Q: How does a nanobody grip a largely helical surface where greasy methionine, alanine and leucine sit among charged side chains that prefer water? That is the problem at this site on the bacterial competence protein ComEA.

The target sequence is: MRSPFVFLLLSLCFLGSAEAREKLDCPEQININTADFDGFRCLKGVGKKRAEALLQYRAEHGPFVSPMGVAAVLGEKLALRLRYRLQVGN

The starting nanobody is: QVQLQESGGGLVQAGGSLRLSCAASGNIGSIQLHGWYRQAPGKEREFVAGIFWDGSIFYADSVKGRFTISRDNAKNTVYLQMNSLKPEDTAVYYCAVLIVSGPRSEDITDYWGQGTQVTVSS

A model of the two together, with the target as the first chain:
């Protein structure tokens, strides 16, 4: 019997393995208006390409006014999964 | 535990307007995103517009400037005003709520309406 739950776990394991180094010295909250490339890569699901896209978006559009502004780059589901990891600062 | 009631679809000529509504009931205090997705024949379901828990609004690029989402908090209802409709907007529109859970807020549980057909004739 093939369980949908088992199939889903295999997909998540591959993604998690690719991001194993994100556990090193990452703060619980990331200020998306001051983060550099390495800072953005602390976010699960944000690798090289997404981190570059976030930096470029911020450079082109100015500071994010809401943590959910990252949805313009990451999409609504990833942004929502990350919501407690994101802040905009003062 | 969340129930969704949609209304407002139909047939309209290109350039016309429709307004969709979606009332949420049940465990609505846990909703993190309330909005709409759509699915055209032979295509994957795609995000259209939504309101996050903090009031932030997000639109898909294909509908920006033409669609407006709003929320009546007293009725727990979101509305999608669809203006300047095009034939490519033809789809089944699904109201959705997204709830994030799990130890790291990584798990998304979604609830869906039955869908309402929007048909835009040329």
């Amino acid at each position: 019997m093939r369980s949908p739950f088992v199939f889903l776990l295999l997909s998540l394991c591959f993604l998690g393995s690719a991001e194993a180094r994100e556990k090193l010295d990452c703060p619980e909250q990331i200020n998306i208006n001051t983060a550099d490339f390495d800072g953005f890569r602390c976010l699960k699901g944000v690798g090289k390409k997404r981190a570059e896209a976030l930096l470029q978006y911020r450079a082109e559009h100015g500071p994010f006014v809401s943590p959910m502004g990252v949805a313009a780059v990451l999409g609504e589901k990833l942004a929502l999964r990350l919501r407690y990891r994101l802040q905009v600062g003062n | 535990q969340v129930q969704l009631q949609e209304s407002g679809g139909g047939l309209v000529q290109a350039g016309g307007s429709l307004r969709l509504s979606c009332a949420a009931s049940g465990n609505i205090g846990s909703i993190q995103l309330h909005g709409w997705y759509r699915q055209a024949p032979g295509k994957e379901r795609e995000f259209v517009a939504g309101i996050f828990w903090d009031g932030s609004i997000f639109y898909a690029d294909s509908v920006k400037g033409r669609f407006t989402i709003s929320r009546d908090n007293a009725k727990n209802t979101v509305y999608l005003q669809m203006n300047s409709l095009k034939p490519e907007d033809t789809a089944v529109y699904y109201c959705a709520v997204l709830i994030v859970s799990g130890p790291r807020s990584e798990d998304i549980t979604d609830y869906w309406g039955q869908g309402t057909q929007v048909t835009v004739s040329s």

A: It has to cover the nonpolar atoms while leaving the charges water or a partner. All structures and binding effects here are computed predictions, not experimental findings. Numbering runs sequentially along each chain, with no antibody scheme. Mutations are always in the binder, made on the best design so far, the template.

Q: In CDR2, Phe52 touches target Met68, Ala71, Glu76 and Leu80; in CDR3, Glu106 forms a salt bridge with target Lys44. Does Phe52Ala/Glu106Pro leave binding intact?

A: No, it is predicted to impair binding. Ala52 reaches only target Met68, and Pro106 trades the salt bridge for contact with target Arg81. Losing either the ring or the charge could be responsible.

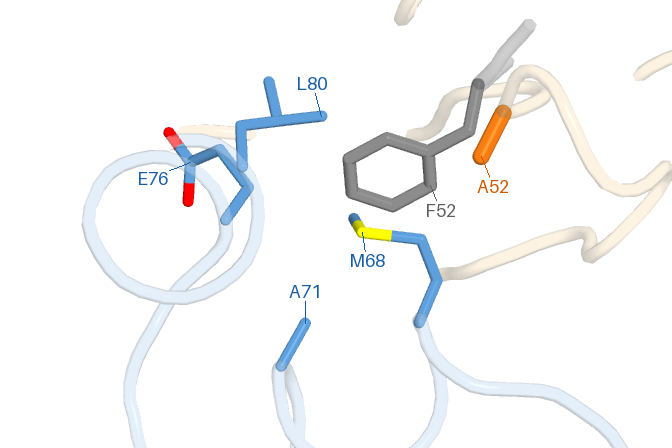
Phe52Ala, with the old side chain gray, the new one orange, and target Met68, Ala71, Glu76 and Leu80 blue. The close-ups each come from a single predicted structure, whose polar contacts are dashed; the text counts only contacts that most of the models share.

Q: My colleague thinks Phe52Lys, replacing that same ring, binds more poorly than the template. Is that true?

A: Yes, predicted binding is far poorer, with no dependable placement on the target. Burying a charge beside target Met68 and Leu80 probably costs more than nearby Glu76 can repay.

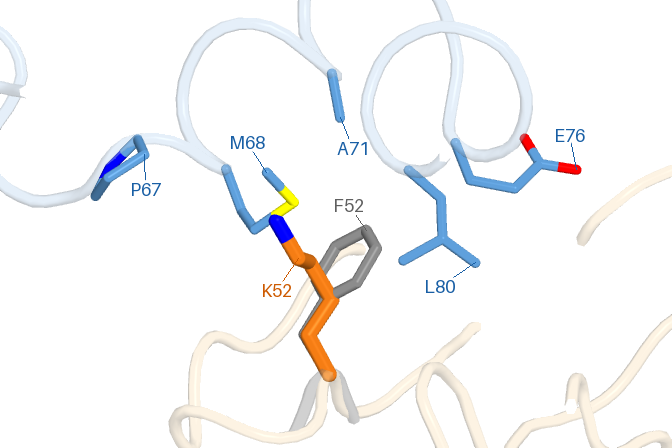
Phe52Lys laid onto the template's pose, with target Pro67, Met68, Ala71, Glu76 and Leu80.

Q: Does Phe52Pro, an uncharged replacement, bind more tightly than the template?

A: No, it is computed to bind far less tightly, and its position is uncertain. Proline likely cannot fill the aromatic ring's space and may distort the backbone.

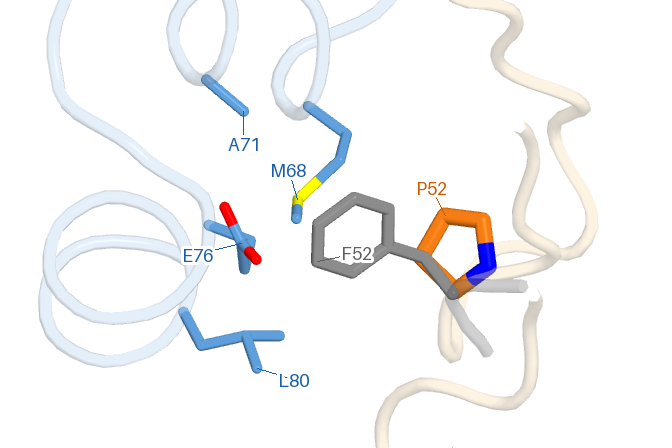
Phe52Pro beside target Met68, Ala71, Glu76 and Leu80.

Q: Val100 in CDR3 rests against target Leu80 and Arg83. Is Val100Thr a tighter binder of ComEA?

A: No, predicted binding is essentially unchanged, so the template stays. Thr100 hydrogen-bonds to Arg83 but loses Leu80, and binder Arg104 gains a salt bridge with target Glu28. The polar gains may offset the lost packing.

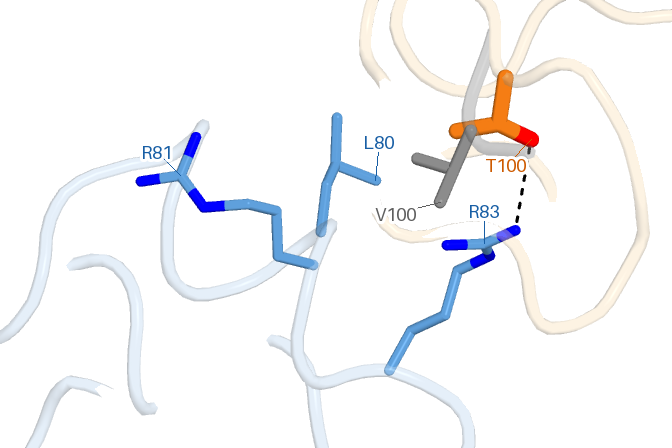
Val100Thr beside target Leu80, Arg81 and Arg83.

Q: Leu98 in CDR3 contacts target Lys77 and Leu80. Does binding survive Leu98Gly?

A: No, it is severely impaired in the prediction, which yields no reliable complex. Glycine probably leaves a hydrophobic gap and loosens the loop's base.

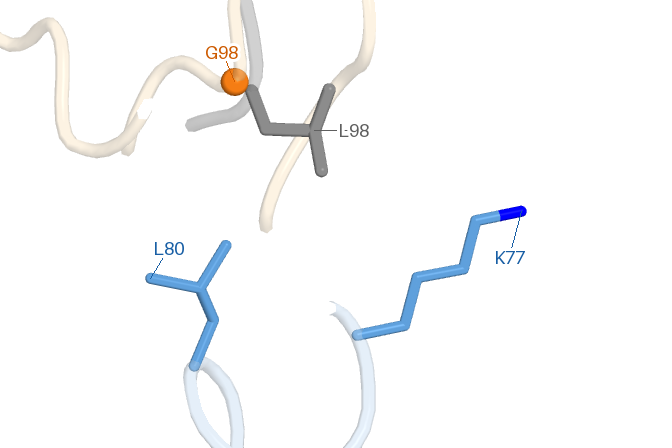
Leu98Gly beside target Lys77 and Leu80.

Q: Ile108 in CDR3 lies against target Lys77 and Arg81. My colleague expects Ile108Ala to bind more poorly. What is your opinion?

A: The prediction agrees: binding is weaker, and the pose is unsettled. Lysine and arginine have nonpolar stems, which alanine is probably too short to cover.

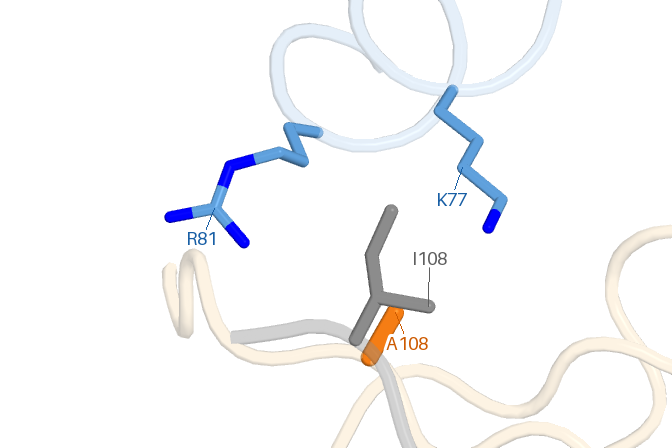
Ile108Ala beside target Lys77 and Arg81.

Q: Asp54 in CDR2 hydrogen-bonds to target Ser66. Does the Asp54Tyr variant bind more tightly?

A: No, about as tightly by prediction, and it is not kept. The nanobody sits differently, with Tyr54 touching target Gly89 and Asn90 and hydrogen-bonding to the Gly89 backbone. That says little about how tyrosine suits the original site.

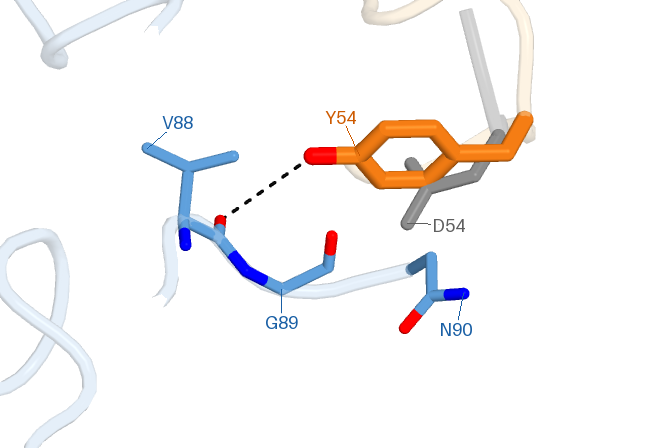
Asp54Tyr, with the old binder laid onto the new pose, beside target Val88, Gly89 and Asn90.

Q: Ile31 in CDR1 has no steady target contact, while Ile108 meets target Lys77 and Arg81. Does Ile31Tyr/Ile108Phe hold ComEA more tightly than the template does?

A: Yes, it is predicted to bind more tightly and becomes the template. Tyr31 reaches target Arg83, and Phe108 adds target Leu80. An aromatic ring against arginine is often favorable, but this variant cannot assign credit to either mutation.

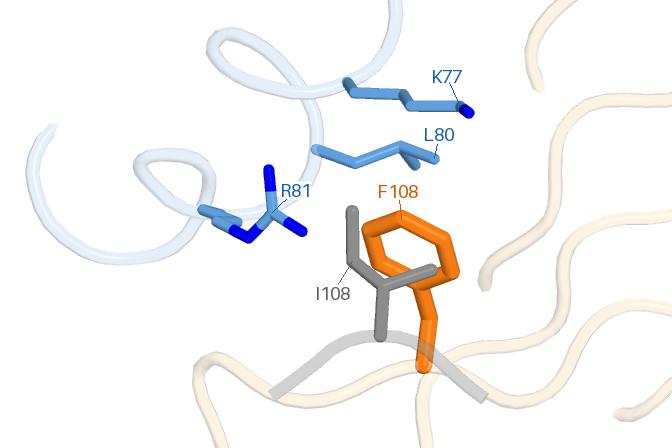
Ile108Phe beside target Lys77, Leu80 and Arg81.

Q: Phe58 in CDR2 now touches target Ala71, Ala72, Gly75 and Glu76. Does Phe58Tyr leave binding intact?

A: No, modelled binding falls sharply, and no trustworthy pose emerges. The ring may sit so close to these small target residues that an added hydroxyl finds neither room nor a partner.

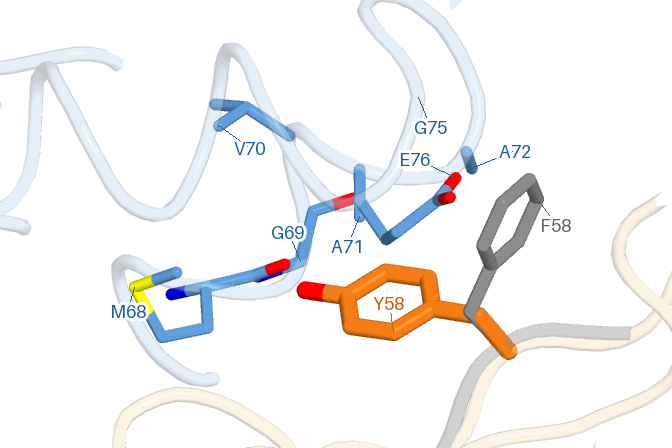
Phe58Tyr laid onto the template's pose, with target residues including Ala71, Ala72, Gly75 and Glu76.

Q: Phe52His keeps a ring where phenylalanine meets target Met68, Ala71, Glu76 and Leu80. Is my colleague right to expect poorer binding?

A: Yes, it is predicted to be far poorer, without a well-defined complex. Histidine is smaller and more polar, which suggests that this position needs hydrophobic bulk and that aromaticity alone is insufficient.

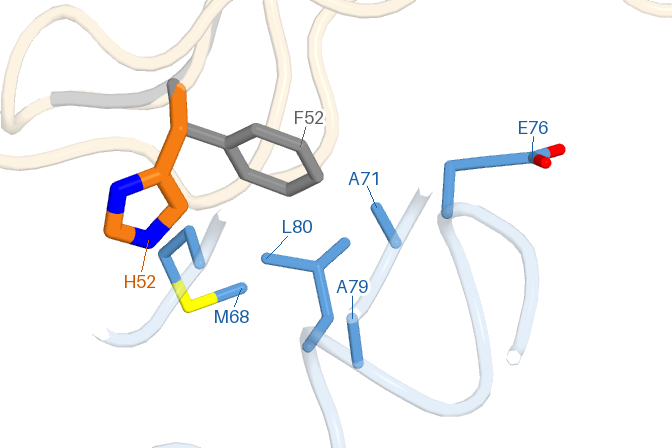
Phe52His laid onto the template's pose, with target Met68, Ala71, Glu76, Ala79 and Leu80.

Q: Leu33 in CDR1 contacts target Glu76 and Leu80. Does Leu33Gly bind more tightly than the template?

A: No, far less tightly in the prediction, and its placement is unclear. Removing the side chain probably uncovers part of the target helix and makes CDR1 floppier.

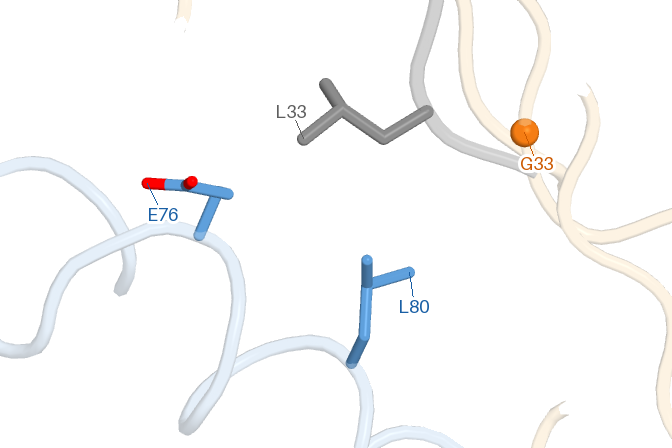
Leu33Gly beside target Glu76 and Leu80.

Q: In CDR3, Gly102 just grazes target Tyr84, while Pro103 leans on it. Is Gly102Leu/Pro103Val a tighter binder of ComEA?

A: No, computed binding is much weaker, with no reliable contacts to inspect. Glycine and proline often shape turns, so the loop may lose its geometry, though either mutation could be responsible.

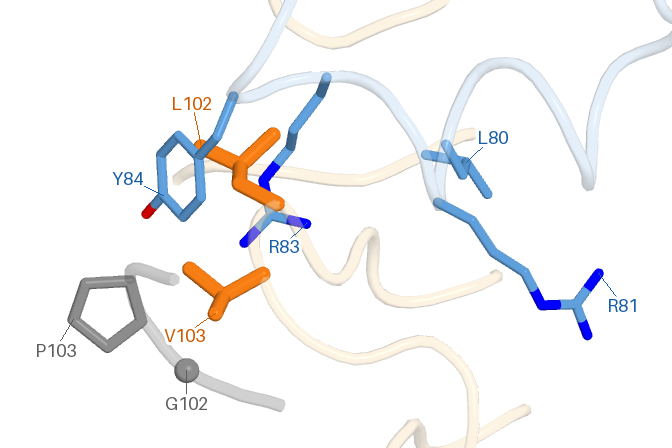
Gly102Leu/Pro103Val laid onto the template's pose, with target Leu80, Arg81, Arg83 and Tyr84.

Q: Ser56 in CDR2 hydrogen-bonds to target Ser66 and touches Met68. Does Ser56Thr preserve binding?

A: Yes, and it improves predicted binding, so this variant becomes the template. Thr56 keeps both interactions and adds no partner, so the contacts do not explain the gain. Its methyl group might steady the hydroxyl's orientation.

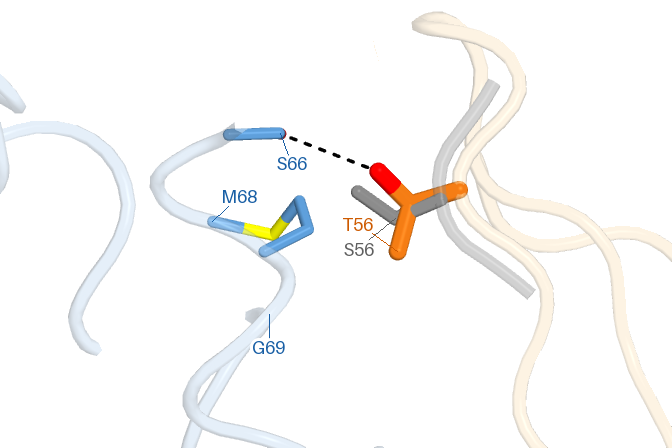
Ser56Thr beside target Ser66, Met68 and Gly69.

Q: Phe108 touches target Lys77, Leu80 and Arg81. My colleague thinks Phe108Ile, restoring the original residue, binds more poorly. Do you agree?

A: No, it is predicted to bind more strongly and is carried forward. Ile108 touches the same residues, and the backbone of binder Ser105 gains a hydrogen bond to target Arg83. Isoleucine may let CDR3 settle better, which hints that Tyr31 drove the earlier paired gain.

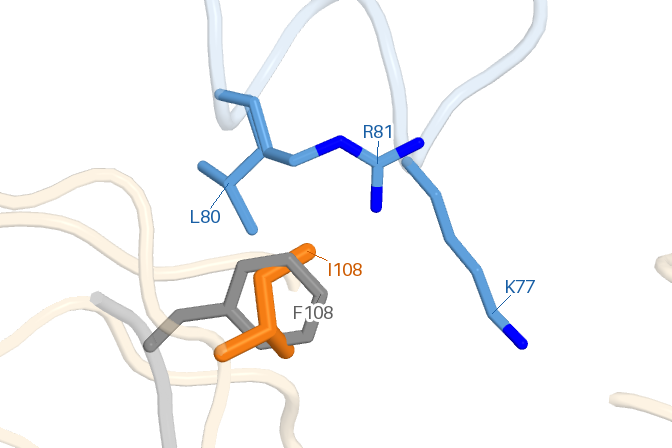
Phe108Ile beside target Lys77, Leu80 and Arg81.

Q: Val100 still meets target Leu80 and Arg83. Does the Val100Phe variant bind more tightly?

A: No, it is modelled to bind far less tightly. Phe100 adds target Arg81, while binder Glu106 loses its packing against target Tyr84. These changes hardly explain so large a drop, though the ring may crowd a space that accepts valine or threonine.

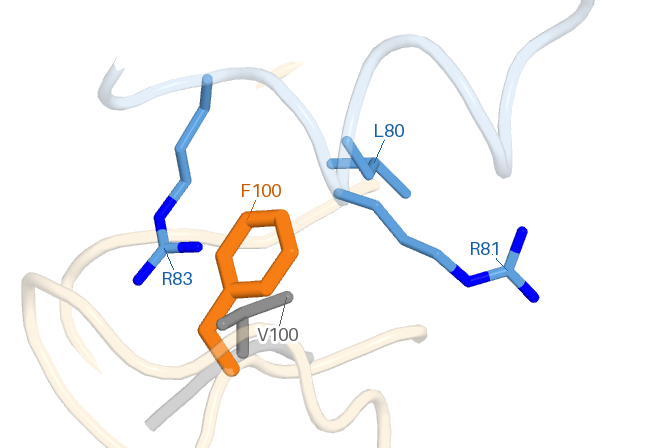
Val100Phe beside target Leu80, Arg81 and Arg83.

Q: In this template, Leu33 touches only target Glu76. Does Leu33Phe hold ComEA more tightly?

A: No, predicted binding is essentially unchanged, and leucine stays. Phe33 also reaches target Leu80, and binder Phe52 gains target Ala79. Leucine apparently supplies enough of the bulk that glycine lacks.

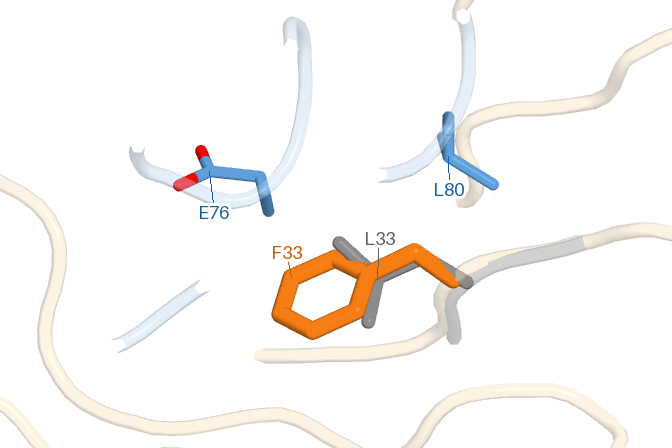
Leu33Phe beside target Glu76 and Leu80.

Q: Which design comes out best overall?

A: The starting nanobody with Ile31Tyr/Ser56Thr. Its predicted binding is far better than the start's, and its interface is modelled with confidence.

Its sequence is: QVQLQESGGGLVQAGGSLRLSCAASGNIGSYQLHGWYRQAPGKEREFVAGIFWDGTIFYADSVKGRFTISRDNAKNTVYLQMNSLKPEDTAVYYCAVLIVSGPRSEDITDYWGQGTQVTVSS

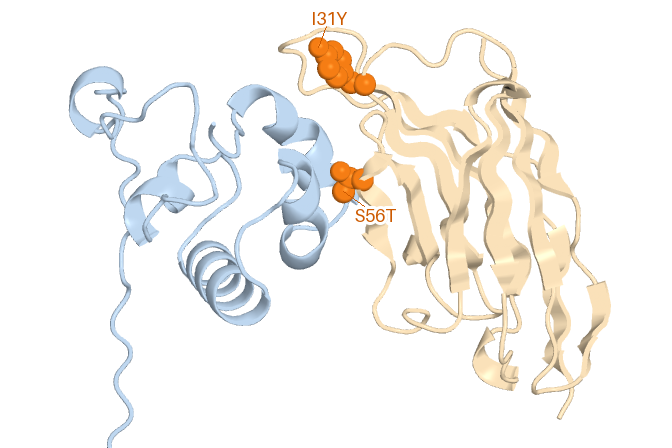
The final complex, with the target pale blue, the binder pale orange, and the Ile31Tyr and Ser56Thr side chains as orange spheres.

Q: What does this target want from a binder?

A: The predictions favor a closely fitted hydrophobic center: binder Phe52 over target Met68, Ala71 and Leu80, binder Phe58 against target Ala71, Ala72 and Gly75, and binder Leu98 and Ile108 along target Lys77 and Leu80. Binder position 33 takes leucine or phenylalanine, while position 100 suits compact valine or threonine.

Around that center, they favor binder Tyr31 against target Arg83 and binder Thr56 hydrogen-bonded to target Ser66. The favored CDR3 keeps Gly102 and Pro103, offers backbone hydrogen bonds to target Arg83, and pairs its Arg104 and Glu106 with target Glu28 and Lys44, respectively.

In the binder, they argue against small or polar replacements at 52, a hydroxyl on ring 58, trimming 33, 98 or 108, a bulky ring at 100, and replacing the glycine and proline together. Extra contacts alone do not ensure tighter predicted binding, so each side chain should be chosen to fit its space.